At the center of this binding site sat a leucine, in a target loop that took much of the heavy chain's greasy contact. The target was a bacterial protein annotated as a methyltransferase type 11 domain-containing protein, and the binder was an antibody Fv with one heavy and one light variable domain. Every structure and every outcome described here was computed; none has been tested in the laboratory.

Target sequence: MHIKVGGYFLFNIEHPTFTAGVNEDWIYDENGKPKYWPIDNYYYTGERETNFLGQRVIKQHHTLTQILNPLIKCGFQIEAIEEAMPSADMMGMPGMCHEMRRPMMLLVKVKKV

Starting design: VH: QVQLVQSGAEVRKPGASVKVSCKASGDIPYYYMISWVRQAPGQGLEWMGSISHYYGILAYAQKFQGRVTITADESTSTAYMELSSLRSEDTAIYYCARSGRGGIFILSWGKGTLVTVSS VL: DIQMTQSPSTLSASIGDRVTITCRASEGISSYLAWYQQKPGKAPKLLIYKASTLVSGAPSRFSGSGSGTDFTLTISSLQPDDFATYYCQQSYSSTATFGGGTKLEIK

Here is the predicted structure of the unmutated complex.
Amino acid sequence: MHIKVGGYFLFNIEHPTFTAGVNEDWIYDENGKPKYWPIDNYYYTGERETNFLGQRVIKQHHTLTQILNPLIKCGFQIEAIEEAMPSADMMGMPGMCHEMRRPMMLLVKVKKV
Amino acid sequence: QVQLVQSGAEVRKPGASVKVSCKASGDIPYYYMISWVRQAPGQGLEWMGSISHYYGILAYAQKFQGRVTITADESTSTAYMELSSLRSEDTAIYYCARSGRGGIFILSWGKGTLVTVSS
Amino acid sequence: DIQMTQSPSTLSASIGDRVTITCRASEGISSYLAWYQQKPGKAPKLLIYKASTLVSGAPSRFSGSGSGTDFTLTISSLQPDDFATYYCQQSYSSTATFGGGTKLEIK
């Protein structure tokens, strides 16, 4: 990554609480309503096999420490972090309220110092 | 609460087609999939196909390939299943069903639509 | 398509019995197996998903176990409300398939 001193870099990644989600899915009640998002094995990082709508997906799980501290050690200053939530115009979509119950994406803005 | 409201019972002659609707309402995650499962009298459950409009997923059971058409109208939150070239063995209750995010397991079922095929 | 073999097809048992129903997949499905309960004249109802996760609010006497190809549904102490037909279903692939069902009857 070649960012000039004083330059900014903005990236997004799946949030560690999302990637630590058991099978990347909710716990459901008897009526099929999402009850809560279970997190387990947070410190066991690396590949996780998930099934998204019948498709096998291999994803990476990293802790916040693993995402952020290497940036600092490589001469970046963390300028902002955003645990992204649905925009106001998306909140009208059916079922979007559940996206307010856990973050899916982590946005990081850094500056080369 | 999620509710799946299906269209009413149908009677058809052999060789005809039938189209069953399924309207989803209530507290539904916007990333959902609708499956169609039928059950002939005294028989087990038989998966026919699934659709997720948002993700562009459409899958059919091999047994029904060429006879079944599954569609969705996102503006009305309604899925449709059309079965053509009907035979007497197609007499069954046809369920629509909503799947979870992690795998195609069924969280909630419609009440079913009886389709009777008789000469 | 992944074939699901369910056994027994019919099971007779008494109230208070411990019963076990088995389901075998023709290939590995990890833990992506669901169990449904269906009573006469009613739509099926989800009981267990991801092999062992009991839906919230379901009776604790129901449990599921297994991974890979071999799975079981256990009822620890059979109650009158449990006489029904039970289906397993692989939720691993996009071409979901069901087992043939197990009818649980009063002995």

Residues were numbered sequentially along each chain. The leucine was Leu53 of the target, and around it lay a mixed surface: aromatic Phe18, Tyr28, Trp37 and Phe52, acidic Glu24 and Asp25, and basic Lys33, Lys35, Arg56 and Arg102. In the starting model, heavy Met33, Tyr55, Ile57 and Ile104 packed on Leu53, heavy Arg101 paired with Glu24, and the light chain covered the edge near Asn51 and Arg56. This design was the first template. Each variant was compared with the current template and replaced it only if superior.

## Variant 1: heavy 27, 101 and 107

This variant put tryptophan in place of Asp27 (CDR-H1), histidine in place of Arg101 (CDR-H3) and alanine in place of Leu107 (CDR-H3). Asp27 had hydrogen-bonded to target His98. Arg101 had formed a salt bridge with Glu24 and packed on Phe18 and Phe52, though it lay near the like-charged Arg102. Leu107 had packed on Tyr28 and Gly32.

The variant was inferior by the score, and the template stayed. The model could not place the new side chains reliably. Histidine is shorter than arginine and usually carries less charge, so a weaker pairing with Glu24 may have contributed.

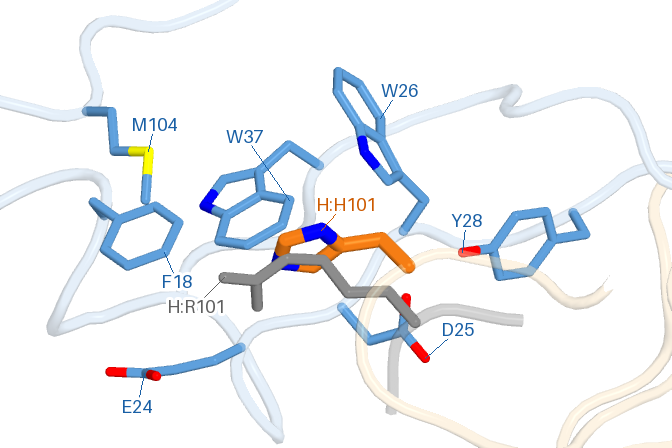
Heavy Arg101 (gray) and its histidine replacement (orange) beside target residues (blue) including Glu24, Phe18 and Trp37. These views use one predicted model apiece and draw its polar contacts as dashes; the text follows the consensus of the predictions, so the two can differ.

## Variant 2: heavy 55, 101 and 103

Phenylalanine in place of Tyr55 (CDR-H2) was combined with lysine in place of Arg101 and asparagine in place of Gly103, both in CDR-H3. Tyr55 had packed on Phe52 and Leu53 of the target, Arg101 had held Glu24, and Gly103 had made backbone hydrogen bonds to Asn51.

By the score this too was inferior, so the template was kept. No dependable placement emerged for the three residues. Lysine preserved the positive charge, so lost charge was not an obvious explanation; a side chain where glycine had none may have crowded the contact with Asn51.

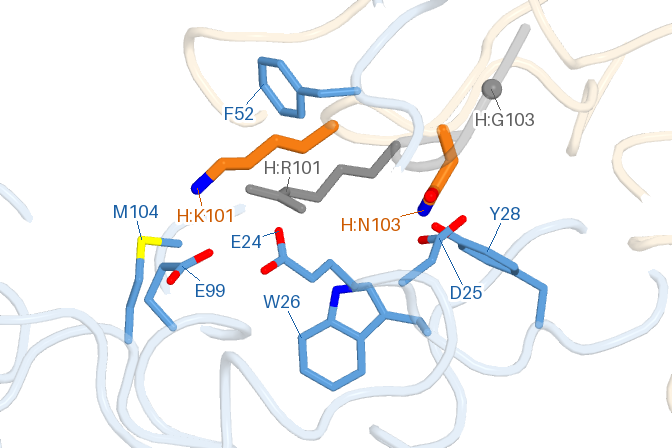
The lysine at heavy 101 and asparagine at heavy 103, laid onto the earlier pose, near target Glu24, Asp25 and Phe52.

## Variant 3: heavy 30, 101 and 102

Here phenylalanine stood in place of Tyr30 (CDR-H1), methionine in place of Arg101 and serine in place of Gly102 (CDR-H3). Tyr30 had packed on target Met93 and Met96, Arg101 had paired with Glu24, and Gly102 had offered a backbone hydrogen bond to Asp25.

The variant was superior by the score and became the template, carrying all three mutations forward. Met101 gave up the salt bridge but packed on Phe18, Trp37 and Phe52. Ser102 kept the bond to Asp25 and added one from its side chain to the backbone of Asn23. Phe30 kept only its backbone bond with Pro94. Methionine's fit with the aromatic residues may have helped, but the three effects could not be separated.

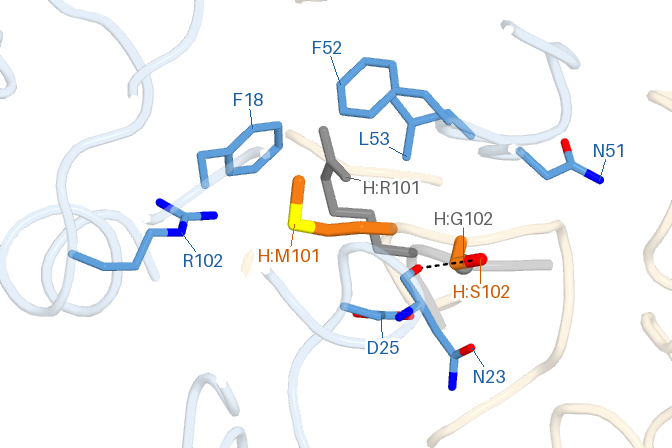
Methionine at heavy 101 and serine at heavy 102, with target Phe18, Asn23, Asp25 and Phe52.

## Variant 4: heavy 102 and light 94

Glycine returned in place of heavy Ser102, alongside arginine in place of light Ser94 (CDR-L3). Ser102 had bonded to Asn23 and Asp25; light Ser94 had only grazed Gly54 and Gln55.

The score put this variant level with the template, which was retained. Gly102 kept its backbone bond to Asp25 but lost the one to Asn23, while Arg94 made only slight contact with Gly54. The Asn23 bond may therefore have been worth little, unless the two mutations offset each other.

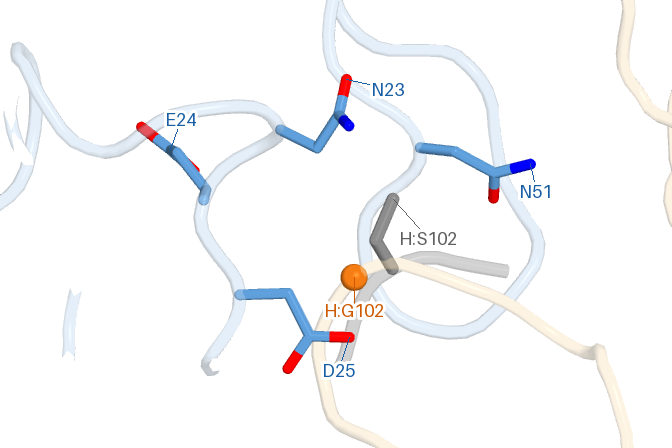
Glycine in place of heavy Ser102, near target Asn23, Glu24, Asp25 and Asn51.

## Variant 5: heavy 52 and light 94

Tyrosine was placed at two positions, in place of heavy Ser52 (CDR-H2) and of light Ser94. Both serines had been peripheral: Ser52 brushed Leu53, and Ser94 touched Gly54 and Gln55 lightly.

This variant was far inferior by the score, leaving the template unchanged. Neither tyrosine could be positioned with confidence. Two small residues had become large ones, and the added bulk may have been hard to accommodate.

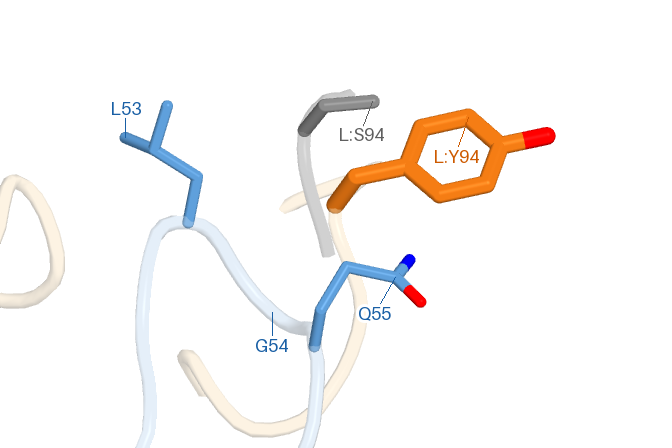
Tyrosine in place of light Ser94, near target Leu53, Gly54 and Gln55.

## Variant 6: heavy 105

A single mutation put tyrosine in place of Phe105 (CDR-H3), which had packed on target Tyr28.

It was about equal to the template by the score and was not carried forward. Tyr105 hydrogen-bonded to Asp25, but the packing on Tyr28 was no longer seen. One polar contact seems to have been exchanged for one aromatic contact, with little net effect.

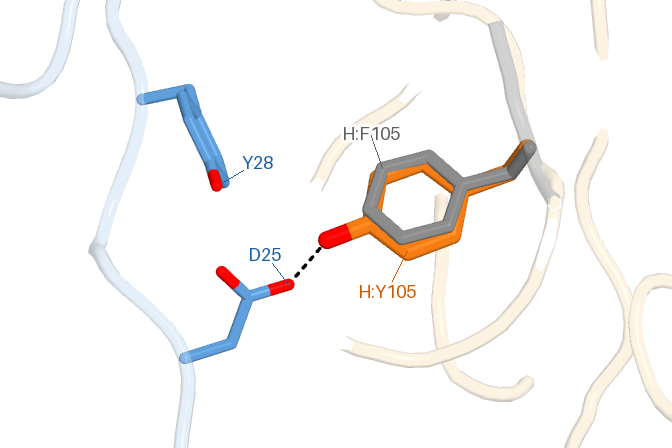
Tyrosine in place of heavy Phe105, with target Asp25 and Tyr28.

## Variant 7: heavy 29, 33 and 98

Phenylalanine in place of Pro29 and tryptophan in place of Met33, both in CDR-H1, came with threonine in place of Arg98 (CDR-H3). Pro29 had lain lightly against Pro94, Gly95 and His98; Met33 had packed on Leu53; Arg98 had hydrogen-bonded to the backbone of Gly32.

Far inferior by the score, the variant left the template in place. The new contacts could not be read from an uncertain model. The larger rings in CDR-H1 may have been too bulky, though the loss of Arg98 could have mattered as well.

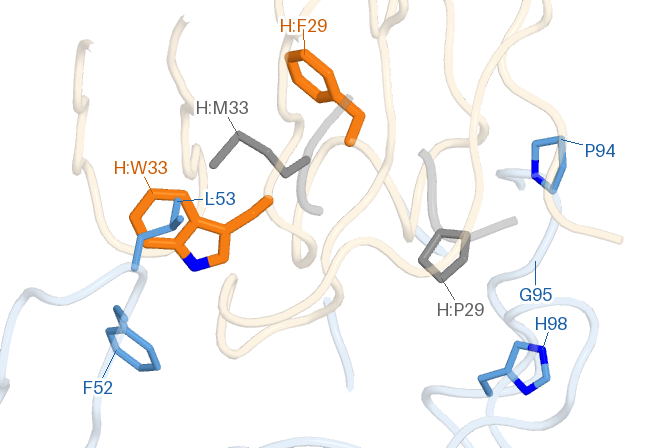
Tryptophan at heavy 33 and phenylalanine at heavy 29, near target Phe52, Leu53, Pro94 and His98.

## Variant 8: heavy 101 and 103, light 94

Tyrosine in place of heavy Met101 and arginine in place of heavy Gly103 were joined by proline in place of light Ser94. Met101 had packed on Phe18, Trp37 and Phe52, Gly103 had paired backbone to backbone with Asn51, and Ser94 had made only marginal contact.

Again the result was far inferior by the score, and the template held. The interface was not modeled reliably. As with asparagine earlier, a side chain at 103 may have disturbed the close approach to Asn51.

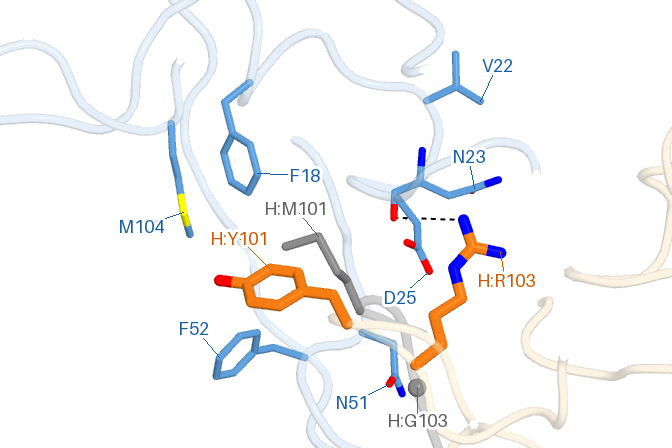
Tyrosine at heavy 101 and arginine at heavy 103, near target Phe18, Asp25, Asn51 and Phe52.

## Variant 9: heavy 52

Threonine alone took the place of heavy Ser52, which had only skimmed target Leu53.

This variant was far superior by the score and became the new template. Thr52 now packed on Leu53, and neighboring Tyr31 packed on Phe52 and Leu53 while losing its hydrogen bond to Glu99. Threonine's extra methyl group probably suited the greasy leucine without adding much bulk.

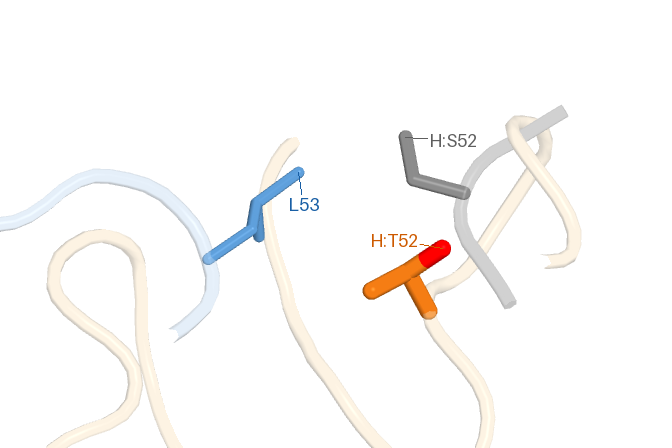
Threonine in place of heavy Ser52, beside target Leu53.

## Variant 10: heavy 32 and 98

Glutamine in place of Tyr32 (CDR-H1) was paired with histidine in place of Arg98. Tyr32 had touched Leu53 slightly, and Arg98 had hydrogen-bonded to the backbone of Gly32.

The pair was far inferior by the score, so nothing was carried forward. Neither new residue had a trustworthy position. Histidine is shorter than arginine and may not have preserved the link to Gly32.

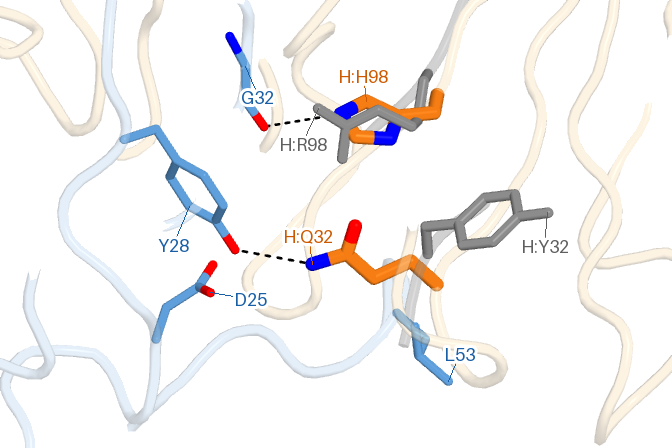
Histidine at heavy 98 and glutamine at heavy 32, near target Asp25, Tyr28, Gly32 and Leu53.

## Variant 11: heavy 30 and 31

Two neighbors in CDR-H1 changed: asparagine in place of Phe30 and methionine in place of Tyr31. Phe30 had packed on Met93, Gly95 and Met96, and Tyr31 on Phe52, Leu53, Glu99 and Met104.

By the score the variant was far inferior, and the template remained. The binder settled in a different pose, where Asn30 had no lasting contact and Met31 only skimmed Glu82 and Ser87. Losing two aromatic side chains from a largely greasy patch may have weakened the predicted hold on the original site.

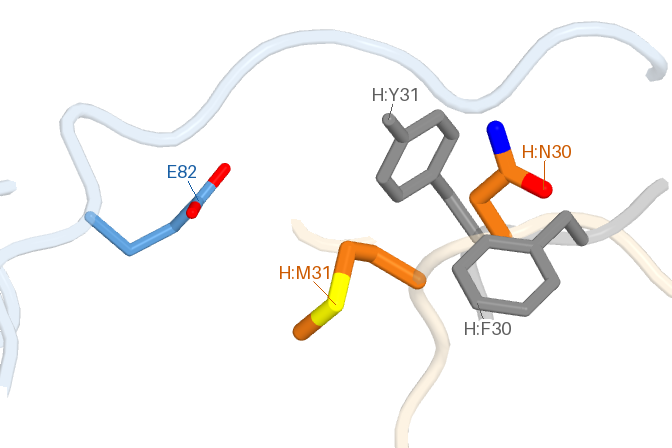
Methionine at heavy 31 and asparagine at heavy 30, with the old binder laid onto the new pose near target Glu82.

## Variant 12: heavy 29 and 101

Serine in place of Pro29 accompanied arginine in place of Met101. Pro29 had packed on target Pro34; Met101 had packed on Phe18, Trp37, Phe52 and Met104.

This variant was superior by the score, and both mutations entered the template. Arg101 restored the salt bridge with Glu24 while still packing on Phe18, Trp37 and Phe52, again close to Arg102. Ser29 made only light contacts. Pairing opposite charges without losing the aromatic contacts may explain the gain, although serine's share was not isolated.

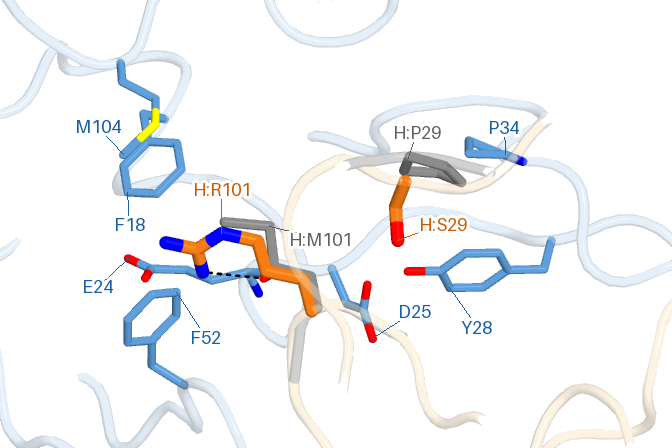
Arginine at heavy 101 and serine at heavy 29, near target Phe18, Glu24, Pro34 and Phe52.

## Variant 13: heavy 52 and light 56

Asparagine in place of heavy Thr52 came with arginine in place of light Ser56 (CDR-L2). Thr52 had packed on Leu53, and Ser56 had hydrogen-bonded to Lys35.

The variant was far inferior by the score and was set aside. Asn52 still packed on Leu53, but Arg56 sat against the like-charged Lys35, and heavy Asp27 lost its salt bridge with Lys33. Repulsion between the binder's arginine and the target's lysine was a plausible contributor.

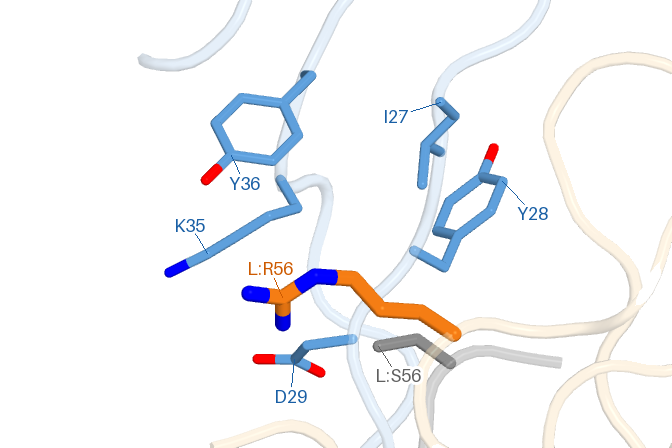
Arginine in place of light Ser56, near target Tyr28, Asp29 and Lys35.

## Variant 14: heavy 100 and 101

In CDR-H3, glutamate stood in place of Gly100 and threonine in place of Arg101. Gly100 had lightly touched Asp25, Tyr28 and Leu53; Arg101 had joined Glu24 to the surrounding aromatic residues.

Far inferior by the score, this variant did not displace the template. Glu100 packed on Tyr28, but Thr101 kept only Phe52 and the backbone pairing with Leu53. Short, uncharged threonine could not replace the salt bridge, which probably contributed to the loss.

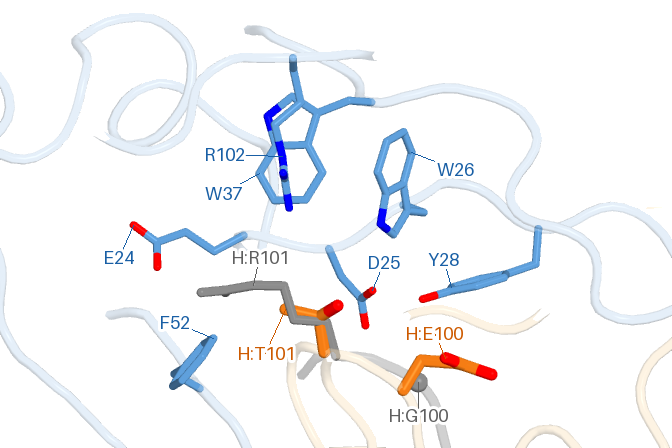
Threonine at heavy 101 and glutamate at heavy 100, near target Glu24, Tyr28, Trp37 and Phe52.

## Variant 15: heavy 28 and light 32

Proline in place of heavy Ile28 (CDR-H1) was combined with asparagine in place of light Tyr32 (CDR-L1). Ile28 had made light contacts around Pro94 and His98. Tyr32 had hydrogen-bonded to Glu49 and Asn51 and packed on Asn51 and Arg56.

The score again placed the variant far inferior, and the template stood. Pro28 changed little locally, whereas Asn32 barely reached Asn51. The smaller side chain may have given up too much of tyrosine's contact, though proline's effect was not separated.

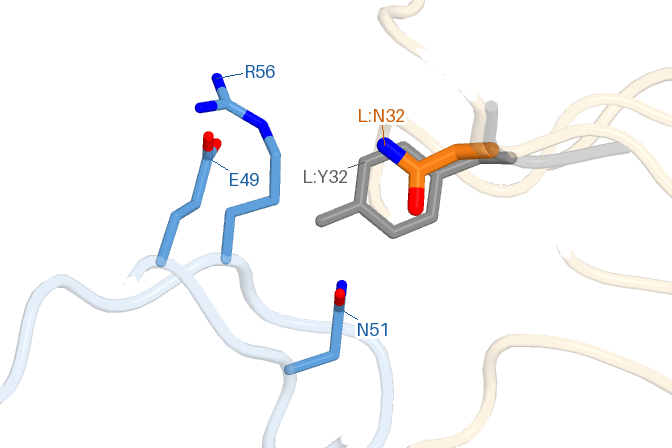
Asparagine in place of light Tyr32, near target Glu49, Asn51 and Arg56.

## Variant 16: heavy 29

Phenylalanine alone replaced heavy Ser29, which had rested lightly among Trp26, Tyr28, Pro34 and His98.

It was far inferior by the score, so the template was unchanged. Phe29 found no stable contact, and nearby Asp27 lost its salt bridge with Lys33. The large ring may have disturbed the loop where small serine had fitted.

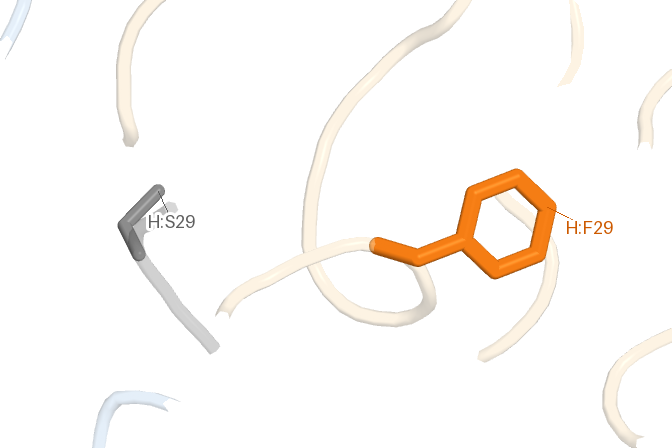
Phenylalanine in place of heavy Ser29, with the old binder laid onto the new pose and no target residue close enough to be drawn.

## The best design and what the target wanted

The best design was the template set by variant 12, far superior to the starting design by the score. It differed from the start by Ser29, Phe30, Thr52 and Ser102 in the heavy chain; Arg101 had returned to its original identity.

Final design: VH: QVQLVQSGAEVRKPGASVKVSCKASGDISFYYMISWVRQAPGQGLEWMGSITHYYGILAYAQKFQGRVTITADESTSTAYMELSSLRSEDTAIYYCARSGRSGIFILSWGKGTLVTVSS VL: DIQMTQSPSTLSASIGDRVTITCRASEGISSYLAWYQQKPGKAPKLLIYKASTLVSGAPSRFSGSGSGTDFTLTISSLQPDDFATYYCQQSYSSTATFGGGTKLEIK

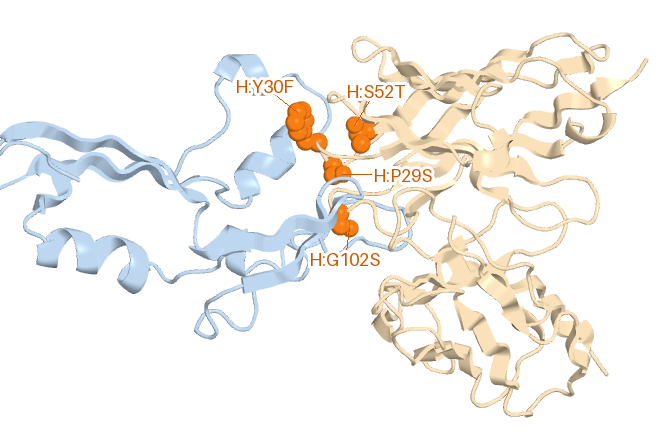
The whole final complex, with the target in pale blue, the binder in pale orange and the side chains that differ from the start as orange spheres.

The predictions favored a compact, greasy contact on Leu53. At heavy 52, threonine was the clearest single improvement, while tyrosine and asparagine appeared only in losing combinations. Aromatic residues at heavy 30 and 31 suited the patch around Phe52, Met93 and Met96, though their loss was tested only jointly.

Heavy 101 favored a long side chain that could pack among Phe18, Trp37 and Phe52. Arginine added a charge pair with Glu24; methionine was workable, and histidine, lysine, tyrosine and threonine all fell short alongside other mutations. Heavy 98 likely favored arginine, which reached Gly32, but its replacements were never tested alone.

Small residues mattered where space seemed limited. Heavy 29 favored serine over phenylalanine, heavy 103 probably needed glycine beside Asn51, and heavy 102 accepted serine or glycine. Heavy 105 accepted either phenylalanine or tyrosine. In the light chain, Tyr32 and Ser56 appeared worth keeping, the first for its contacts with Glu49, Asn51 and Arg56, the second for its bond to Lys35. The predictions advised against extra bulk in CDR-H1, added positive charge beside Lys35, and the loss of heavy Asp27's pairing with Lys33.